Scientist: The target is a bacterial rhodanese-related sulfurtransferase, with this sequence: MKNLALRLQALLIELSDGEWEHGAGITIENIDNPGWSIRLALTGTPLSELKVDEVFHDRSDFDWIHARVASRAPDKILEITCGPNNLEEAFTLFFQLLAPHLGVLQDLD

The starting nanobody, numbered sequentially along its chain, is: QVQLQESGGGLVQPGGSLRLSCAASGLYFSLHIASWYRQAPGKERELVATTNRPSSKIQYADSVKGRFTISRDNAKNTVSLQMNSLKPEDTAVYYCNLKLISSSDDEQYWGQGTQVTVSS

Predicted complex (target, then binder):
Amino acid sequence: MKNLALRLQALLIELSDGEWEHGAGITIENIDNPGWSIRLALTGTPLSELKVDEVFHDRSDFDWIHARVASRAPDKILEITCGPNNLEEAFTLFFQLLAPHLGVLQDLD
Amino acid sequence: QVQLQESGGGLVQPGGSLRLSCAASGLYFSLHIASWYRQAPGKERELVATTNRPSSKIQYADSVKGRFTISRDNAKNTVSLQMNSLKPEDTAVYYCNLKLISSSDDEQYWGQGTQVTVSS
């Protein structure tokens, strides 16, 4: 993923409004299995109406990716989870889903 | 709608065998940690066996090691528990549990349970 740190910085700055960053915000963490999770709070942002067709590519025990928008009223969350070796694929998908809606991310291409 | 249906319980003599099965629908089964729990009358529910997405991550309660075998079939959306050398203390209601392997730790599902009775 080219410029990953710069993309994460741009995303944080763009979405921060004095309230969003005090909630669920952006979370990147390891998960049991092992694997990775990338979560983005969408509620109250320009992405609040983001529509993502649920994706599941189940290739093997260590090679998989899942993406969805999870609704936990009042919050909507974009969640991408993946196998331990799929982190770059997960970030690629994450920013591919966001870039059409955020000009700051398009400028980093 | 998520549904978990256990089957295979029943009455068996000590030393006998049973195979429990849990069929899941309404979810991506391979995205879940699959477990069997049991609860005897007057006791707390306890973990019996658990299997994760690499099947090499299997754990058993000490009381069932060497006698019980958990297995999963992601193509059939099932998790099974082979119970051999059954003892009266294995008598309980057995519950299937699926927990999503996302960072959202509150997303899990329970079956209704199946009775296993070991009695002479």

Colleague: Every structure and outcome here is computed, with no laboratory measurement behind it.

Scientist: Does Y28I, in the binder's CDR1, diminish binding?

Colleague: No, predicted binding is undiminished, but no better, so we keep the starting design. Tyrosine lies against target E54, F56 and H66, while isoleucine reaches only F56. Binder I33 and E107 pick up contacts with target D32 and R72, which may compensate.

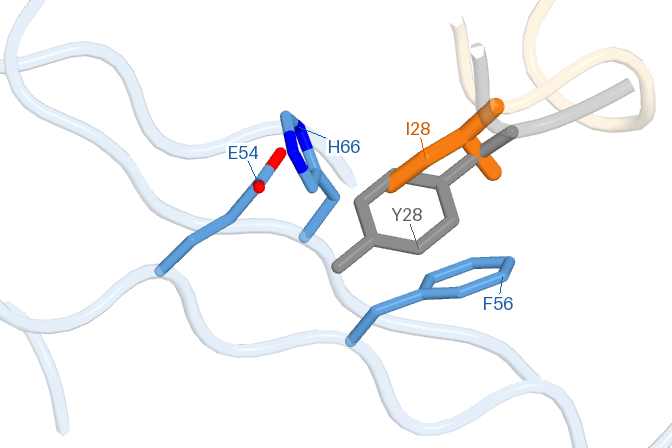
Y28I beside target E54, F56 and H66, with the old side chain gray, the new one orange and target residues blue. Each close-up shows one of several predicted models, with close polar atoms joined by dashes; the description keeps to bonds found in a majority of the models.

Scientist: Is it true that S102T, in CDR3, leaves binding unaffected?

Colleague: Yes, essentially unaffected in the prediction, and it is not kept. Serine's hydrogen bond to target E79 gives way to threonine resting against target T81, and binder E107 adds a salt bridge to target R72. The exchange looks roughly even.

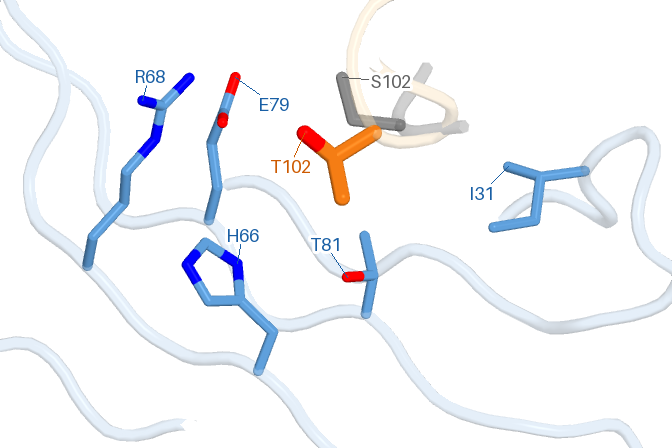
S102T with target I31, H66, R68, E79 and T81.

Scientist: What would you expect Y28F to do to binding strength?

Colleague: Probably nothing, so tyrosine stays. Without the hydroxyl, the ring still covers target E54 and F56 but loses H66. Tyrosine, phenylalanine and isoleucine all reach F56, suggesting that a hydrophobic contact there is enough.

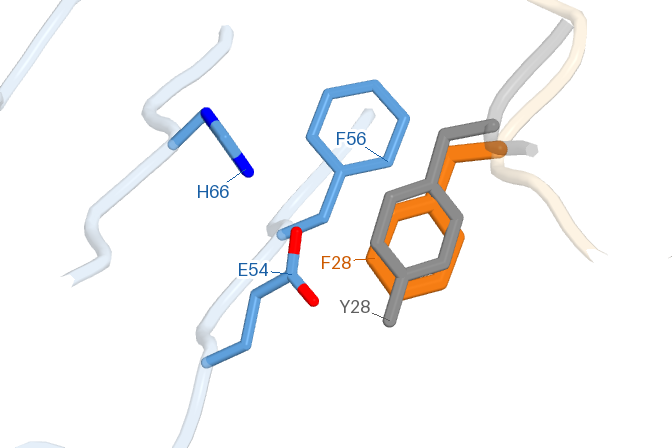
Y28F with target E54, F56 and H66.

Scientist: What is the net effect of K57R/E107K?

Colleague: No net effect is predicted, and neither edit is kept. In CDR2, lysine only grazes target N33 and P34, and arginine only grazes N33. The charge reversal in CDR3 removes E107's salt bridge to target R68, so that bridge seems dispensable here, though the edits are not separated.

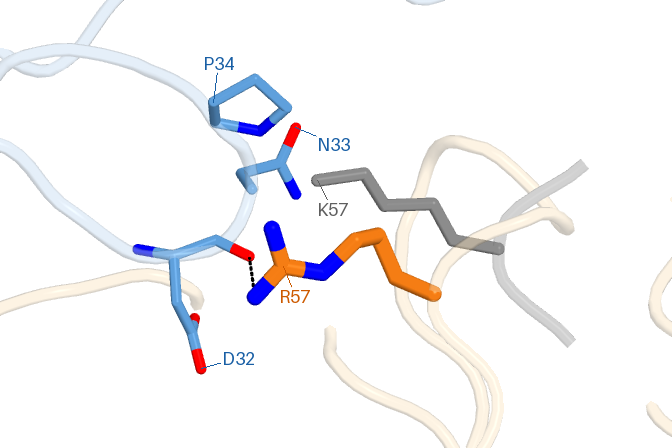
K57R near target D32, N33 and P34.

Scientist: Is binding diminished with L31V/S104A?

Colleague: No, it is predicted to be enhanced, and this becomes the working design. In CDR1, valine keeps leucine's contacts with target F56, W64 and H66. In CDR3, position 104 trades a hydrogen bond to target R72 for packing against I77 and E79, plus a backbone hydrogen bond to E79. Binder L100 and S102 also engage target R68, and binder S103 meets target R39. Alanine may seat the loop better on the target's strands, but neither edit can be credited alone.

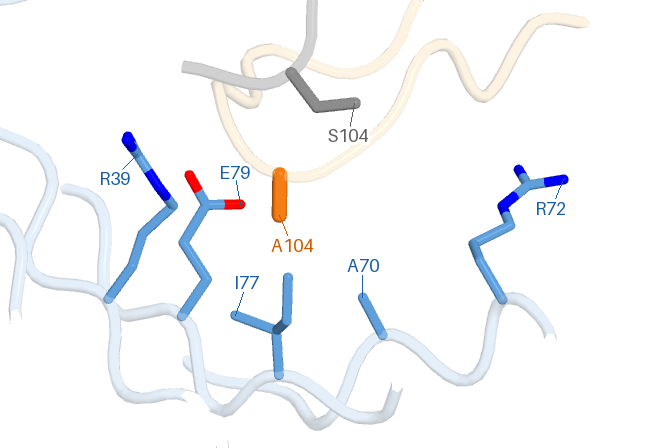
S104A with target R39, A70, R72, I77 and E79.

Scientist: Would P54A, in CDR2, leave binding unaffected?

Colleague: No, predicted binding drops, so it is set aside. Proline sits against target loop residues D61 and F62, whereas alanine instead forms a backbone-to-backbone hydrogen bond with target N33. Binder R53 gains contacts, including a salt bridge to target D61, but binder N52 loses its bond to N33, and L100 and S102 let go of target R68. Removing the rigid ring may let the loop shift unfavorably in this background.

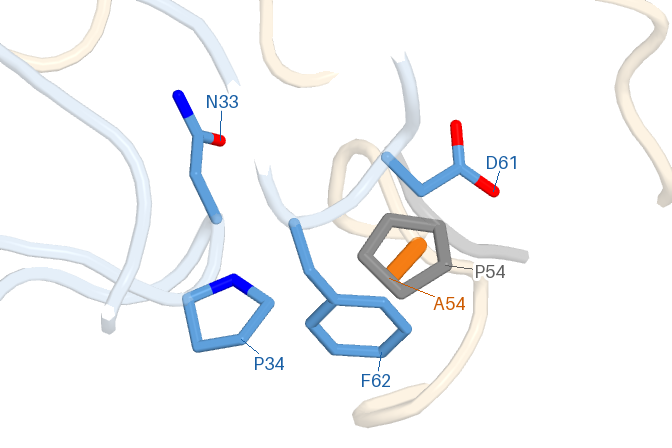
P54A with target N33, P34, D61 and F62.

Scientist: What do you expect from S30Y/S103R?

Colleague: Probably much weaker binding, and the pair is dropped. Binder S30 hydrogen-bonds to target D58, while S103 bonds to target E29 and, through backbone, E79, and lies against R39. The variant has no reliable modelled placement, so its contacts are unknown. Tyrosine could crowd D58, or arginine could be repelled by R39, but either is a guess.

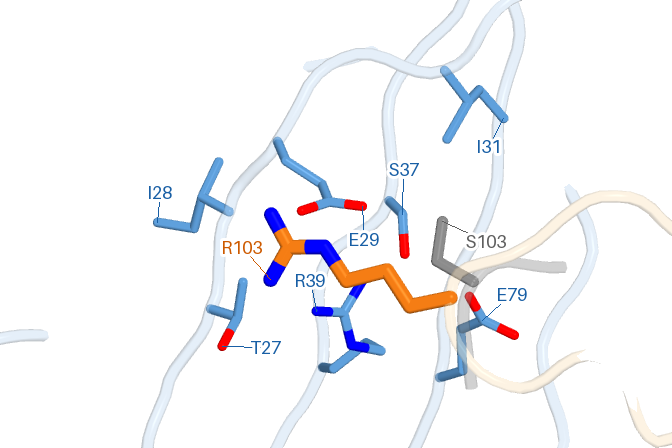
S103R, laid onto the earlier design's pose, near target E29, I31, S37, R39 and E79.

Scientist: What is the net effect of I33D, in CDR1?

Colleague: None in the prediction, so the working design stands. Isoleucine only brushes target N33, whereas aspartate accepts a hydrogen bond from it. Binder R53 also gains bonds to target N33 and D61. However, binder N52 loses its bond to N33, and S102 loses those to target R68 and E79, so gains and losses may cancel.

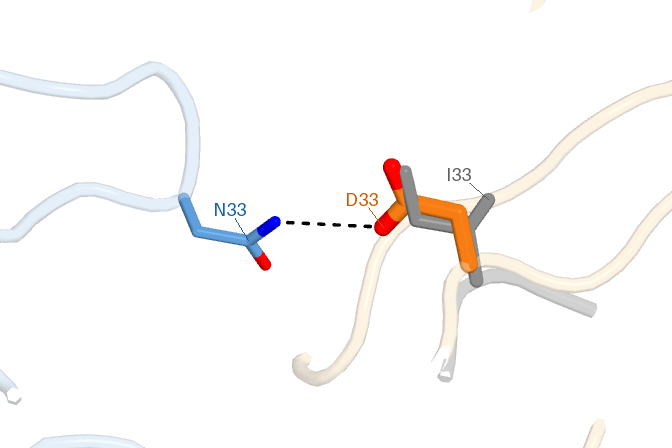
I33D beside target N33.

Scientist: With V31 and A104 in the binder, does S102T diminish binding?

Colleague: Yes, predicted binding is greatly diminished, and serine stays. Serine bonds to target R68 and E79; threonine bonds to R39 and E79 and touches T81. Despite some gains elsewhere, binder L100 leaves R68, and S103 loses its R39 packing and backbone bond to E79. The extra methyl may disturb this arrangement of CDR3, although it was harmless in the starting design.

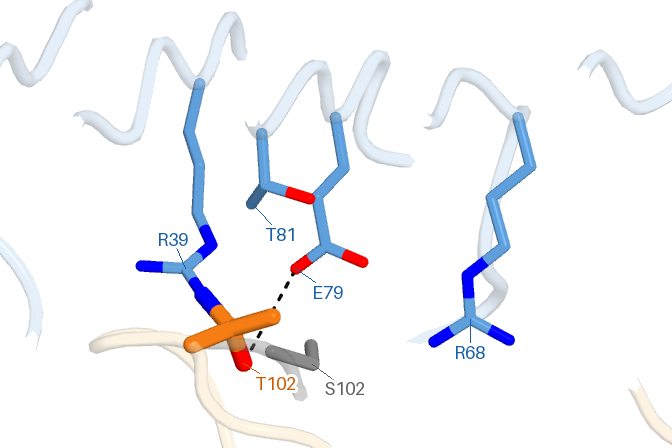
S102T with target R39, R68, E79 and T81.

Scientist: Is it true that I33D/P54A together leave binding unaffected?

Colleague: No, predicted binding rises, making this the working design. Binder D33 hydrogen-bonds to target N33, and A54 now keeps the contacts proline had with target D61 and F62. Binder R53 adds hydrogen bonds involving backbone with N33 and D61, while N52 loses its N33 bond and S102 swaps target R68 and E79 for I31 and R39.

Alone, I33D was neutral and P54A harmful, so the gain belongs to the combination. Perhaps aspartate helps hold the more flexible CDR2 in place.

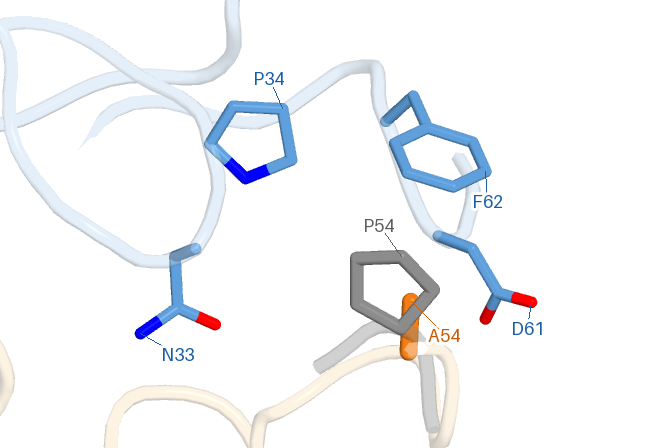
P54A, made together with I33D, near target N33, P34, D61 and F62.

Scientist: What would S102T do in this background?

Colleague: Probably nothing, and it is not carried forward. Serine's contacts with target I31 and R39 are replaced by a threonine hydrogen bond to E79. Binder S103 gains bonds to target S37 and E79, while A104 loses its backbone bond to E79 and L100 leaves target H66. The cost of threonine seems to depend on how the surrounding loop sits.

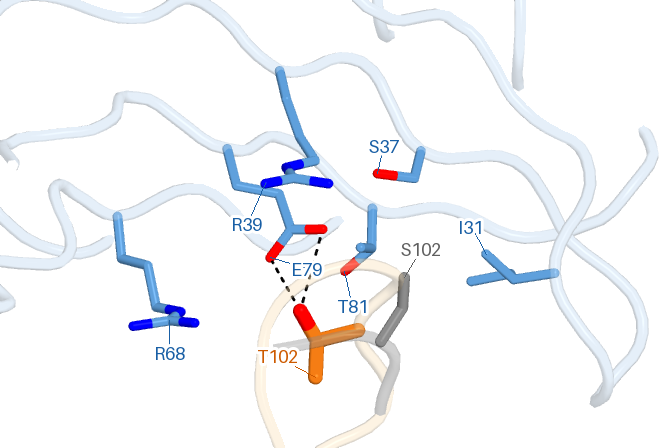
S102T with target I31, S37, R39, R68, E79 and T81.

Scientist: What is the net effect of D106N, in CDR3?

Colleague: No net effect is computed, so aspartate stays. Neither side chain makes a lasting contact with the target, which probably explains why removing the charge matters so little.

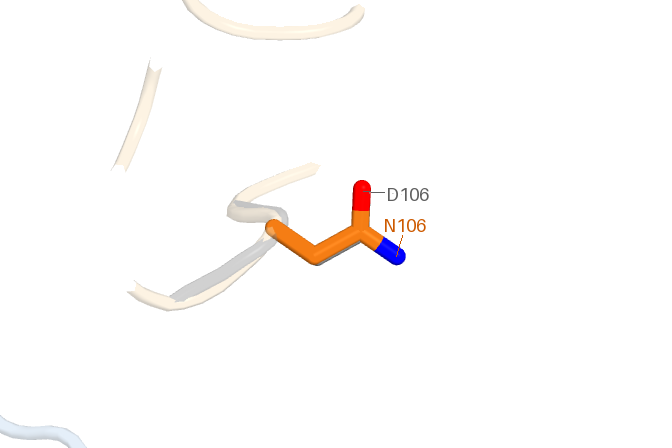
D106N, with no target residue close enough to be drawn.

Scientist: Is binding diminished by R53E, in CDR2?

Colleague: Yes, severely in the prediction, and arginine is retained. It forms a salt bridge with target D58, hydrogen-bonds to the backbone of S60 and D61, lies against W64 and makes a backbone bond with N33. With glutamate, no dependable pose emerges. The likely reason is that it brings negative charge to an acidic patch and cannot donate arginine's side-chain hydrogen bonds.

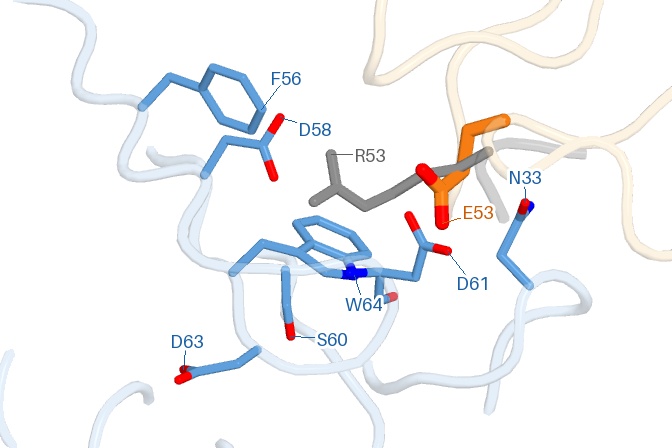
R53E with target N33, D58, S60, D61 and W64.

Scientist: Would D33E/L100I leave binding unaffected?

Colleague: No, predicted binding falls sharply, and both are discarded. The longer glutamate loses aspartate's bond to target N33. In CDR3, leucine packs against target H66 and R68, but isoleucine, which branches nearer the backbone, scarcely reaches them. Binder I101 also loses target W64, and new contacts from N52 and R53 apparently cannot compensate. Both edits preserve chemistry while changing shape, and either could be responsible.

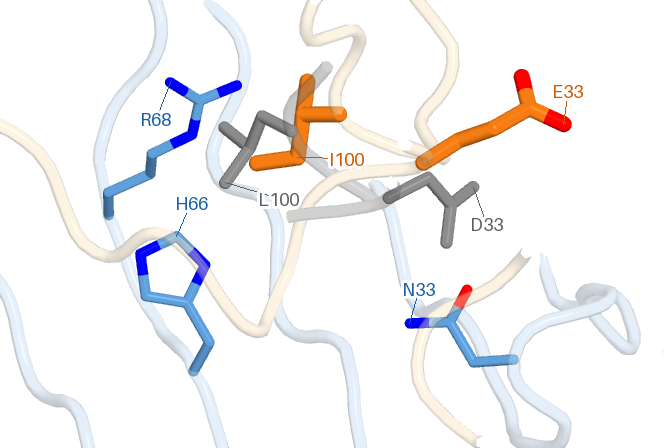
L100I and D33E with target N33, H66 and R68.

Scientist: What do you expect S103Y to do to binding?

Colleague: Probably strengthen it, and it joins the working design. Serine here only skims target R39, R68 and E79. Tyrosine packs against I31 and R39 and makes a backbone hydrogen bond to E79. Binder S102 moves from I31 and R39 back to bonding with R68 and E79, and A104 gains packing on E79. The larger side chain plausibly covers nonpolar surface that serine leaves open.

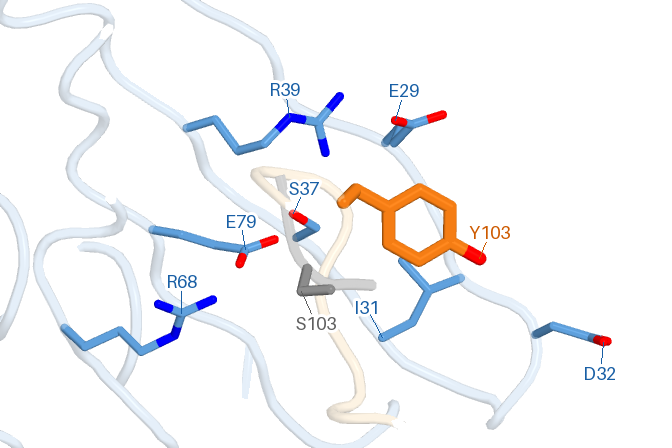
S103Y with target E29, I31, S37, R39 and E79.

Scientist: What is the net effect of then making Y103M?

Colleague: A predicted net gain, so methionine is carried forward. It keeps the packing on target I31 and R39 and the backbone bond to E79, and also reaches S37. Binder N52 gains a hydrogen bond to the backbone of target N33. A flexible hydrophobic chain may follow this strand surface more closely than a flat ring.

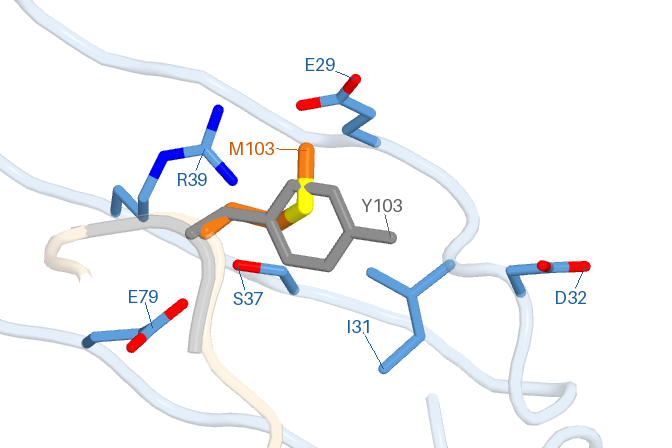
Y103M with target I31, S37, R39 and E79.

Scientist: Does M103S/A104S diminish binding?

Colleague: Yes, modelled binding is diminished, so M103 and A104 stay. Binder S103 hydrogen-bonds to target E29, S37, R39 and E79, but methionine's packing is gone. S104 touches target R39 and bonds to R72 and E79, giving up alanine's contact with I77. Polar groups pay a price for leaving water, so these bonds may not repay the lost packing. That fits the earlier results at 103, though the share due to A104S is unknown.

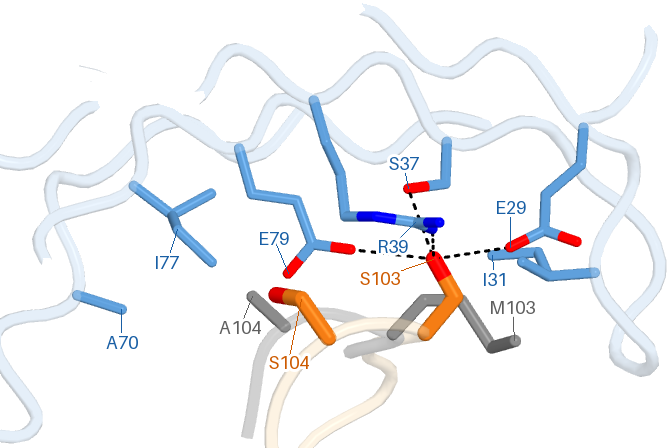
M103S and A104S with target E29, I31, S37, R39, I77 and E79.

Scientist: Which design is best overall?

Colleague: The one carrying L31V/I33D/P54A/S103M/S104A. It has a confidently modelled interface and is predicted to bind far better than the start.

Its sequence is: QVQLQESGGGLVQPGGSLRLSCAASGLYFSVHDASWYRQAPGKERELVATTNRASSKIQYADSVKGRFTISRDNAKNTVSLQMNSLKPEDTAVYYCNLKLISMADDEQYWGQGTQVTVSS

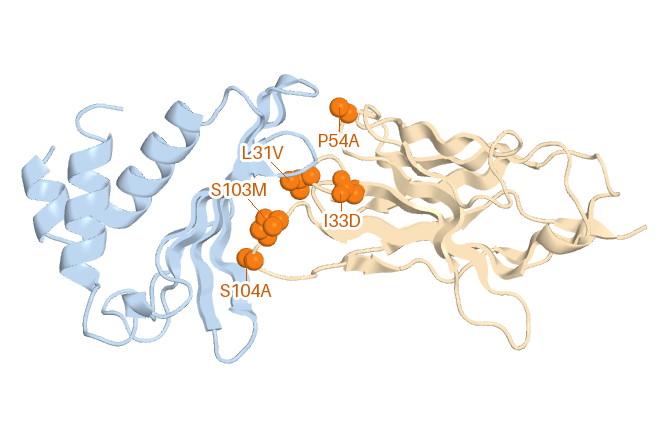
The whole final complex, with the target pale blue, the binder pale orange and side chains that differ from the start as orange spheres.

Scientist: What does this target want from a binder?

Colleague: The predictions favor arginine at binder position 53, facing the target's acidic loop region around D58 and D61, with S30 also bonding to D58. They favor hydrophobic side chains at binder 28, 31 and 101 over the target patch formed by F56, W64 and H66, and leucine at 100 against target R68. A short aspartate at binder 33, bonding to target N33, helps when paired with alanine at 54.

Along the target's strands, the preferred CDR3 has serine at 102, bonding to R68 and E79, methionine at 103 across I31, S37 and R39, and alanine at 104 against I77, with both 103 and 104 making backbone bonds to E79. Binder positions 28 and 106 tolerate the changes tried, as do 57 and 107 together.

The predictions argue against negative charge at 53, P54A without D33, the pairs S30Y/S103R and D33E/L100I, and trading the packing at 103 and 104 for serine hydrogen bonds. Threonine at 102 never helps and can cost a great deal, so even a conservative edit needs judging in the design that will carry it.